Engineer: How does a nanobody grip a helical surface where oily side chains lie among charged ones? The target is the bacterial FAD assembly factor SdhE: MESLSTFKKRLLYQSQHRGMREMDFLLGAFGERIQRMPRSELKEFEFLLSFSDQTLYSLFFDEGPLPEGVSKSLVKEVLTFKKM

The starting nanobody is: EVQLLESGGGLVQPGGSLRLSCAASGRTDGIFVMGWFRQAPGKGREFVATIRWSDGSTYYGDSVKGRFTISRDNSKNTAYLQMNSLRAEDTAVYYCAALKLRPSVYLGVRVSIYWGQGTQVTVSS

Folding the sequences together gives this model.
Amino acid sequence: MESLSTFKKRLLYQSQHRGMREMDFLLGAFGERIQRMPRSELKEFEFLLSFSDQTLYSLFFDEGPLPEGVSKSLVKEVLTFKKM
Amino acid sequence: EVQLLESGGGLVQPGGSLRLSCAASGRTDGIFVMGWFRQAPGKGREFVATIRWSDGSTYYGDSVKGRFTISRDNSKNTAYLQMNSLRAEDTAVYYCAALKLRPSVYLGVRVSIYWGQGTQVTVSS
């Protein structure tokens, strides 16, 4: 099992390096919140990051549906930068 | 709609400093994050820095942390990027961006993103 510190660093890196500037900006901006997340929420965030940029762009910017298994409360937190 | 007016780019020697500005105008209600992205020739786009509008909290990309400082002036709807100890690898077009909350039918909220036209920063001896 990854250490919590290593897990947070990996997810921060992945958030900043997706290759689509809109995703990198939104998810990278969320990075300060990642520092404060417990492991269970980090696992939810990791799952979210596993989706394609096309799917996530539709979700965050374009009325796309919530993908199966993705936490609705996490998505709203990313969109508002506020814990629900 | 939101317009972003960027300024402050230019040519500077290594070790020098520049300050970029990004002023938001138009329908700025709901802007909750501003920041910068950069793109060098022949390289991918790189996250630089963000500032959250509500509380001023900041986040930086690894390559600029400790050298760049992002700040804001909410009364002017303007973000600033102070770039110190500049290096040749900082040469890029710097794009300001803003995230604005908007209503959405599906989840109740969505994000719109707005980009500036970019400003060239060149670090050369």
């Amino acid at each position: 099992m990854e250490s919590l510190s290593t897990f947070k660093k990996r997810l921060l890196y992945q958030s900043q390096h997706r290759g689509m500037r809109e995703m990198d900006f939104l998810l990278g901006a969320f990075g300060e919140r990642i520092q404060r997340m417990p492991r269970s929420e980090l696992k939810e965030f990791e799952f979210l990051l596993s989706f394609s940029d096309q799917t996530l762009y539709s979700l965050f910017f374009d009325e796309g549906p919530l993908p199966e298994g993705v936490s609705k409360s996490l998505v709203k937190e990313v969109l508002t930068f506020k814990k629900m | 709609e939101v317009q972003l007016l960027e300024s402050g780019g230019g040519l500077v020697q290594p070790g020098g400093s520049l300050r970029l500005s990004c002023a938001a105008s138009g329908r700025t209600d709901g802007i909750f994050v501003m920041g910068w992205f950069r793109q060098a020739p022949g390289k991918g786009r790189e996250f630089v820095a963000t500032i959250r509008w509500s509380d001023g909290s900041t986040y930086y990309g690894d390559s600029v942390k400790g050298r760049f400082t992002i700040s804001r002036d909410n009364s002017k709807n303007t973000a600033y990027l102070q770039m110190n100890s500049l290096r040749a690898e900082d040469t890029a077009v710097y794009y300001c961006a803003a995230l604005k909350l908007r209503p959405s039918v599906y989840l109740g909220v969505r994000v719109s993103i707005y980009w500036g036209q970019g400003t060239q920063v060149t670090v050369s001896s």

Analyst: It has to cover the oily groups without stranding charges away from water. All structures and outcomes here come from computed models, not measurements. Numbering runs sequentially along each chain, without an antibody scheme.

Engineer: Where does R110V, in CDR3, land relative to the start?

Analyst: On par, in predicted binding. Arginine forms a salt bridge with target E63 and a hydrogen bond to the target's L59 backbone. Valine instead lies against target F60, F61 and E63, perhaps compensating with nonpolar contact. The starting design stays.

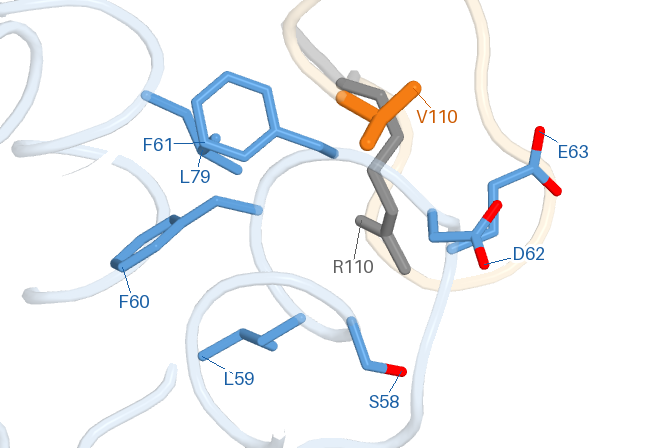
R110V near target F60, F61 and E63, with the old side chain gray, the new one orange and target residues blue. Throughout, dashed lines are the polar contacts of just the one model drawn; the discussion ignores those that don't recur across predictions.

Engineer: Does G35T in CDR1, together with R110N, improve recognition?

Analyst: No, predicted recognition worsens. Threonine presses on target F25, which glycine only grazes, while asparagine gives up the salt bridge and makes little contact. Either change could be responsible.

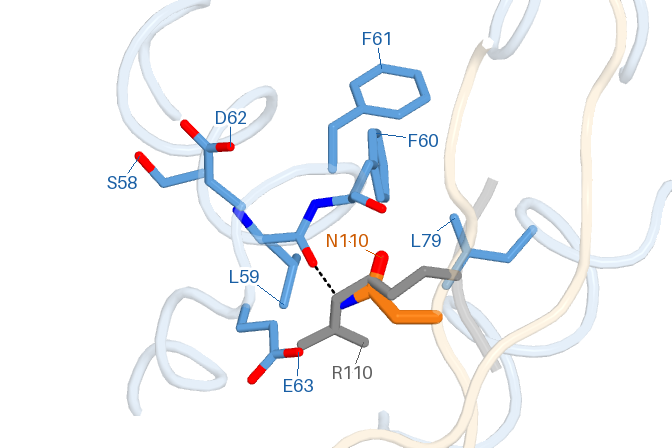
R110N near target L59, F61 and E63.

Engineer: After G35E and CDR3's A97V, does the nanobody bind more or less avidly?

Analyst: Far less avidly, the model suggests, and it finds no reliable arrangement. Both original residues are small and border target F25, so added bulk or a buried charge may be the trouble.

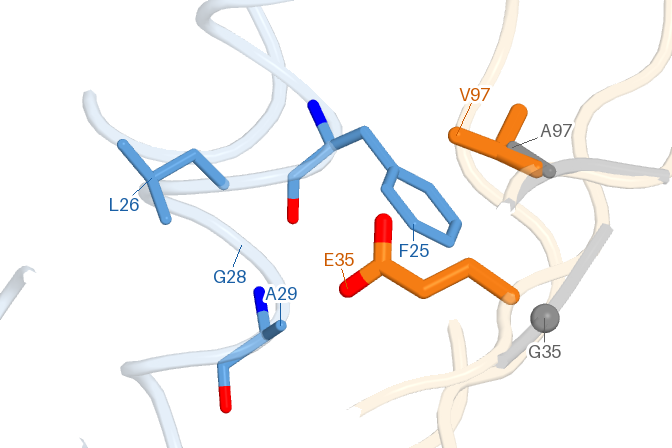
G35E and A97V, laid onto the earlier design's pose, near target F25 and L26.

Engineer: Claim: the CDR3 mutant I113V and the best design so far bind about equally. True or false?

Analyst: True, as modelled. The shorter valine loses target F25 but keeps E22 and F61, so the extra carbon seems dispensable. The change is not adopted here.

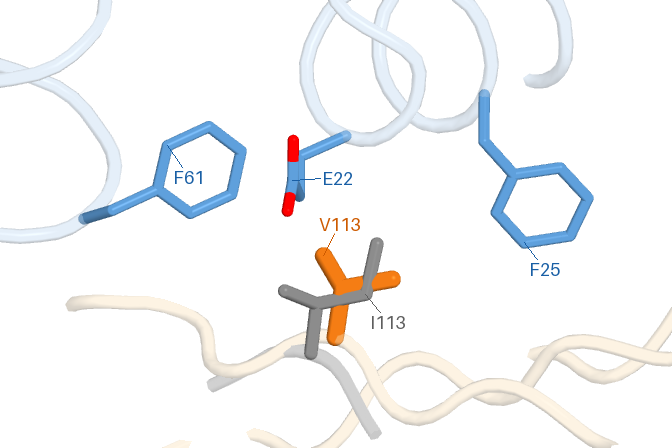
I113V near target E22, F25 and F61.

Engineer: Judge A97I on its own: does binding drop?

Analyst: Yes, predicted binding drops. Alanine rests against target F25, whereas isoleucine yields no trustworthy pose. A branched side chain probably does not fit there.

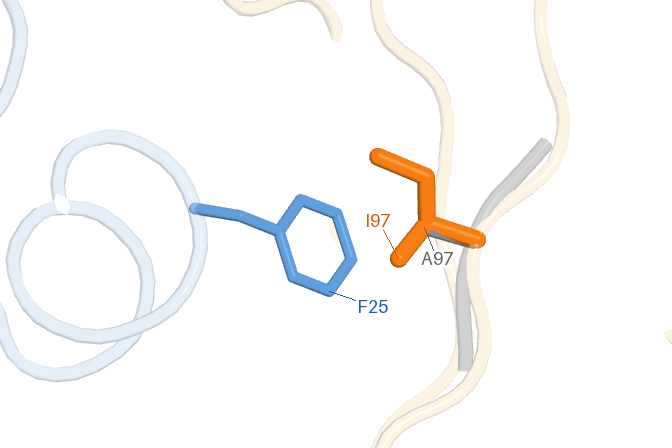
A97I beside target F25.

Engineer: How does a mutant with D29F in CDR1 and S54D in CDR2 compare in affinity?

Analyst: It is predicted to outperform the start, and both changes carry forward. Neither original residue holds a steady contact, nor does the new phenylalanine. The new aspartate pairs with target K82, a plausible source of the gain, though neither change is tested alone.

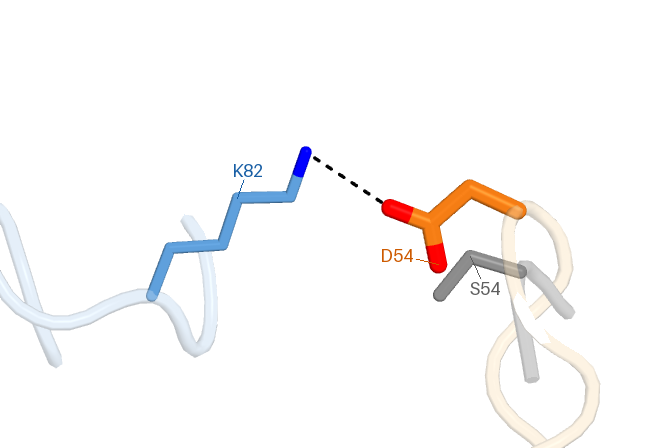
S54D beside target K82.

Engineer: Where does R52E, in CDR2, land against the best design so far?

Analyst: Far below it, by prediction. Arginine hydrogen-bonds to the target's F81 backbone. Glutamate touches F81 and pairs with target R33, but the bridge from binder D54 to target K82 disappears. Two nearby acids may interfere with each other.

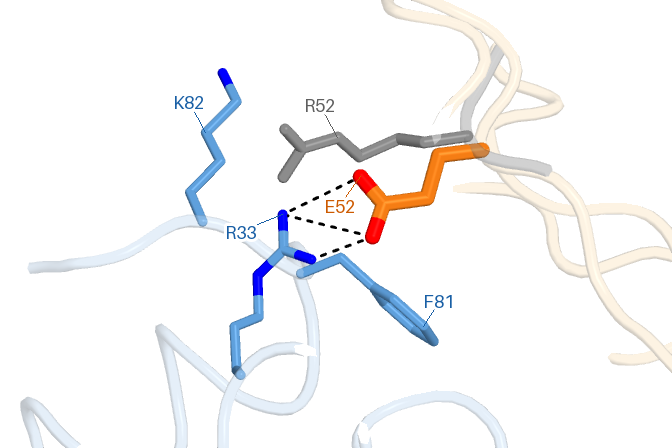
R52E near target R33, F81 and K82.

Engineer: Does G35D with CDR3's L107F improve recognition?

Analyst: No, predicted recognition worsens sharply, with no dependable pose. Leucine originally leans on target K72, and a ring might fit poorly there. An acid beside target F25 is also suspect, as with G35E.

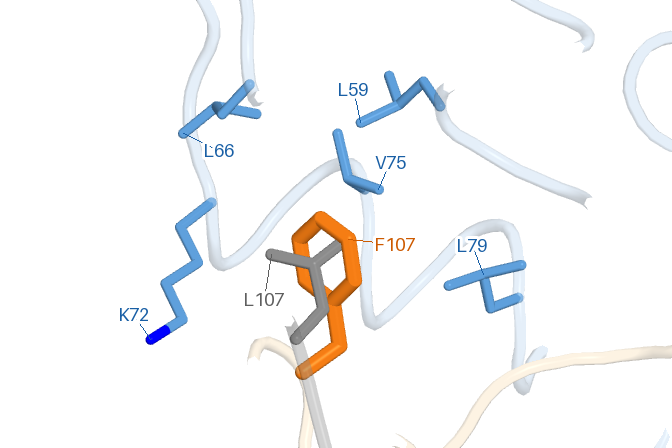
L107F near target L59, K72 and V75.

Engineer: After T50H in CDR2 and L99R in CDR3, is binding more or less avid?

Analyst: Much less avid, the prediction says, and no convincing complex emerges. Threonine covers target F25 and A29, and leucine covers F25, L26 and F81. Larger polar groups probably suit this oily patch badly.

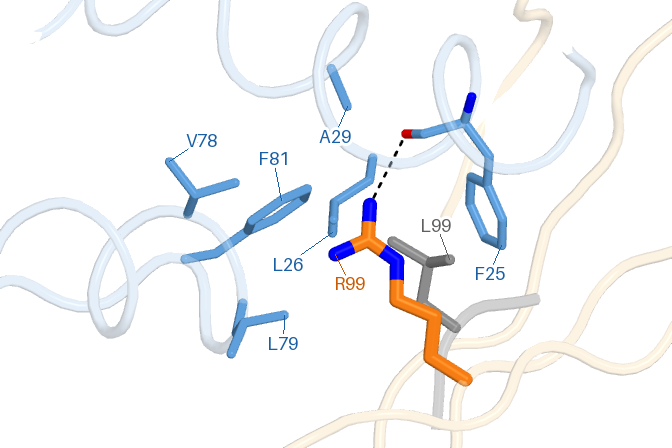
L99R near target F25, L26 and F81.

Engineer: Claim: R52N with CDR3's Y106T binds about as well as the best design so far. True or false?

Analyst: False; it is predicted to bind better, and both changes stay. Asparagine only brushes target F81, losing the backbone bond. Threonine gives up tyrosine's contacts with target P65 and L66, including a hydrogen bond. Those losses do not explain a gain, although binder R102 now bonds to target F61 and E63.

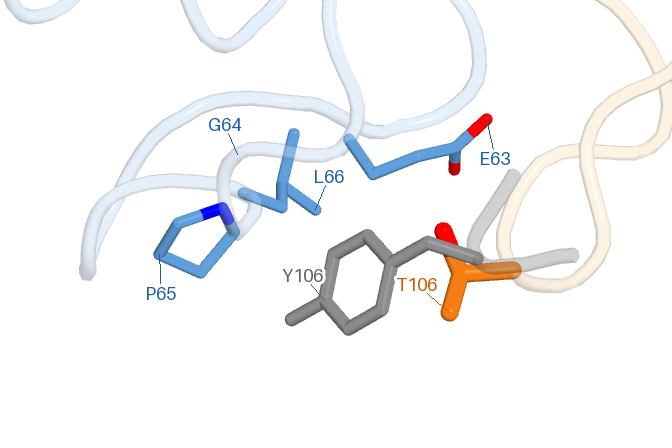
Y106T near target E63, P65 and L66.

Engineer: Judge V105T with I113V, both in CDR3: does binding drop?

Analyst: No, predicted binding climbs, and both are kept. Valine 105 scarcely reaches target E63, whereas threonine hydrogen-bonds to it through side chain and backbone, while binder R102 lets go. I113V again sheds target F25. It was neutral in the earlier design, so the threonine is the likelier contributor.

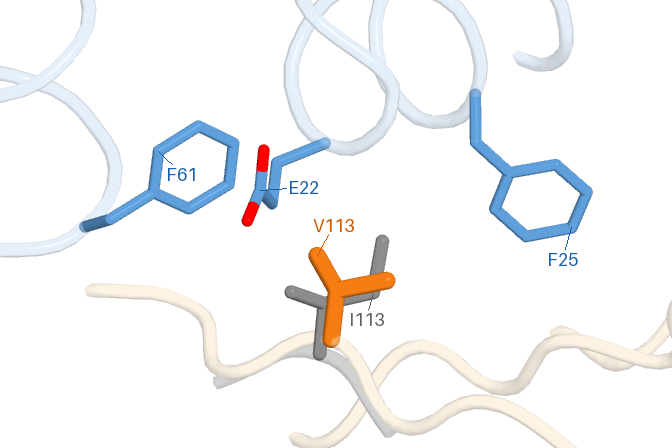
I113V near target E22, F25 and F61.

Engineer: How does L101S, in CDR3, compare in affinity with the best design so far?

Analyst: It comes out ahead in the prediction and carries forward. Leucine lies against target T80, while serine only skims L79. The contacts do not explain this, though a small polar residue may suit a partly exposed spot.

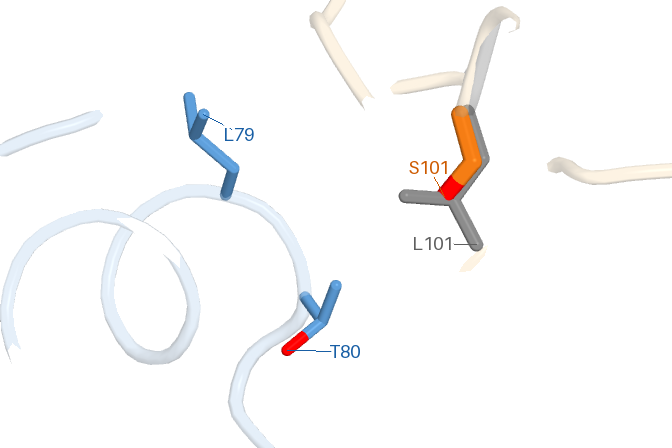
L101S near target L79 and T80.

Engineer: Where does G35A with CDR3's V109T land?

Analyst: Below the best design so far, as computed. Alanine adds contact with target F25, while threonine loosens valine's hold on target L79 and T80. Either crowding at binder position 35 or a hydroxyl facing leucine could account for it.

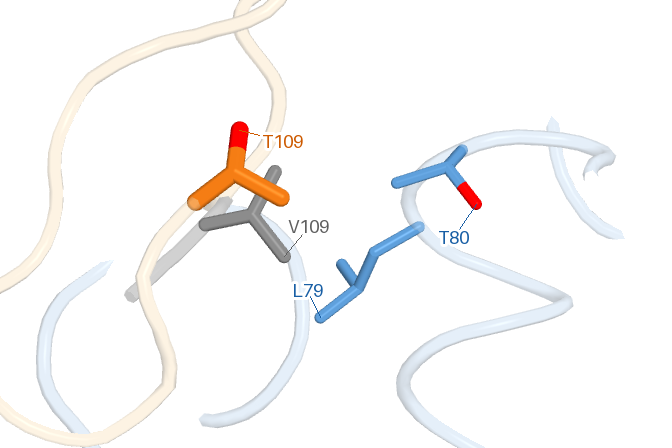
V109T near target L79 and T80.

Engineer: Does Y59R in CDR2, with L107R, improve recognition?

Analyst: No, it is predicted to be far worse. Tyrosine spans target G31, E32 and Q35; its replacement bonds to Q16 and E32. Arginine 107 leaves target K72 for the backbones of target L59 and G64. Binder R45 also loses its bonds to target G19 and D24, so the new polar links may not repay what is lost.

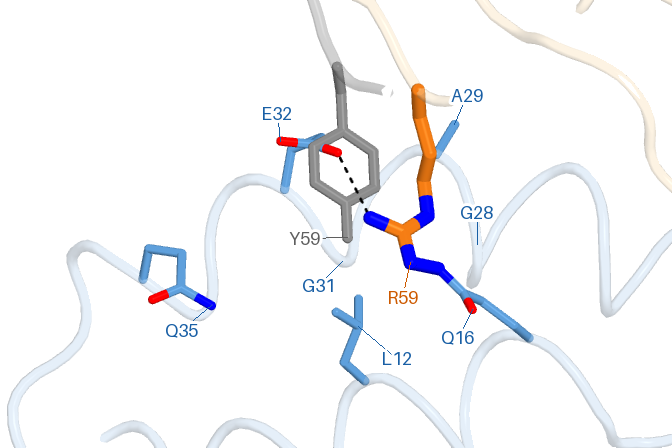
Y59R near target Q16, E32 and Q35.

Engineer: After R110H and V113Y in CDR3, is binding more or less avid?

Analyst: Considerably less avid, according to the model. Histidine still touches target E63 but loses the salt bridge and the bond to F61's backbone. Tyrosine trades target F61 for R21 and F25. Binder S104 and T105 each lose a bond to E63, suggesting that the loop shifts.

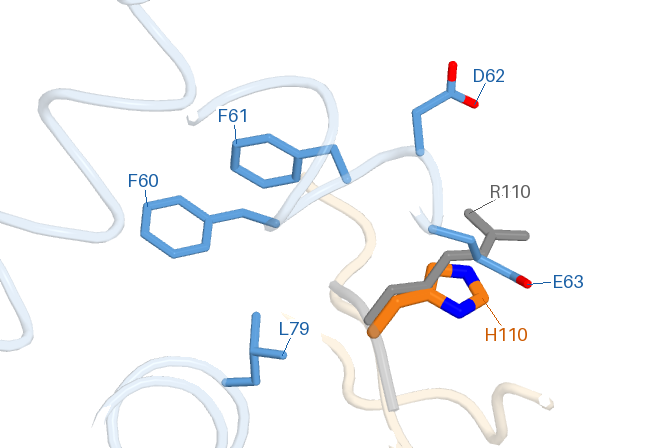
R110H near target F61 and E63.

Engineer: Claim: T50L with R110Y binds about as well as the best design so far. True or false?

Analyst: False; predicted binding is far worse. Leucine keeps threonine's partners, target F25 and A29, but framework F47 loses target Q16, G28 and A29, possibly pushed away by the added bulk. Tyrosine touches target F61 and E63 without arginine's bonds. Since valine was tolerated there, the lost charge may not be the whole story.

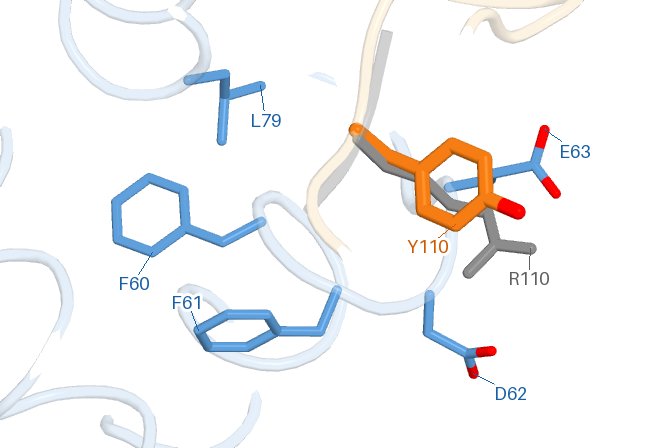
R110Y near target F61 and E63.

Engineer: Judge L107Y alone: does binding drop?

Analyst: Yes, in the model it drops. Tyrosine keeps target K72, adds L59, V75 and L79, and bonds to G64's backbone. However, binder F32 and V109 lose target L79, and binder R110 loses its bond to F61. The ring seems to gain contacts at other residues' expense.

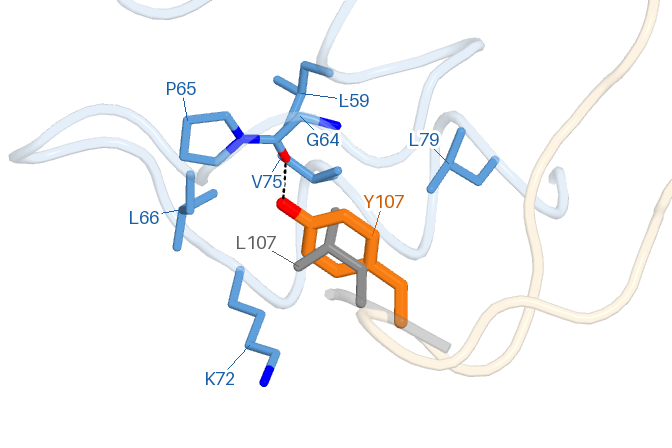
L107Y near target L59, K72, V75 and L79.

Engineer: Which design is best overall?

Analyst: The one carrying D29F, R52N, S54D, L101S, V105T, Y106T and I113V. It is predicted to bind far better than the start, with a confidently modelled interface: EVQLLESGGGLVQPGGSLRLSCAASGRTFGIFVMGWFRQAPGKGREFVATINWDDGSTYYGDSVKGRFTISRDNSKNTAYLQMNSLRAEDTAVYYCAALKSRPSTTLGVRVSVYWGQGTQVTVSS

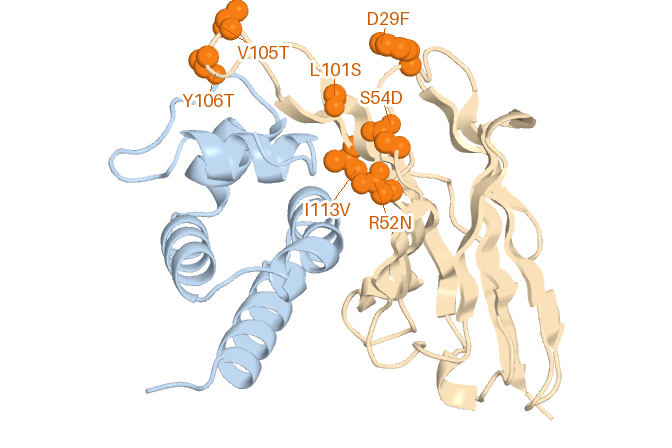
The final complex, target pale blue and binder pale orange, with side chains that differ from the start as orange spheres.

Engineer: What does this target want from a binder?

Analyst: The predictions favor a snug, mostly nonpolar cover over target F25, L26 and F81, supplied by binder F32, V33, T50, A97 and L99, with glycine left at 35. Binder L107, V109, V111 and V113 extend aliphatic contact toward target K72, L79 and F61, and V111 pairs backbones with F60. Binder F47, Y59 and W115 add aromatic contact along the helix running past target F25 and its neighbors.

Around that core, the favored design matches polar partners: binder D54 with target K82, binder R45 with target D24, and binder S104, T105 and R110 with target E63. It has small polar residues at binder 52, 101 and 106.

The predictions argue against bulk or charge beside target F25, glutamate at binder 52, and large replacements at binder 107, though many of those changes come in pairs. An added contact is a poor bargain when it dislodges others.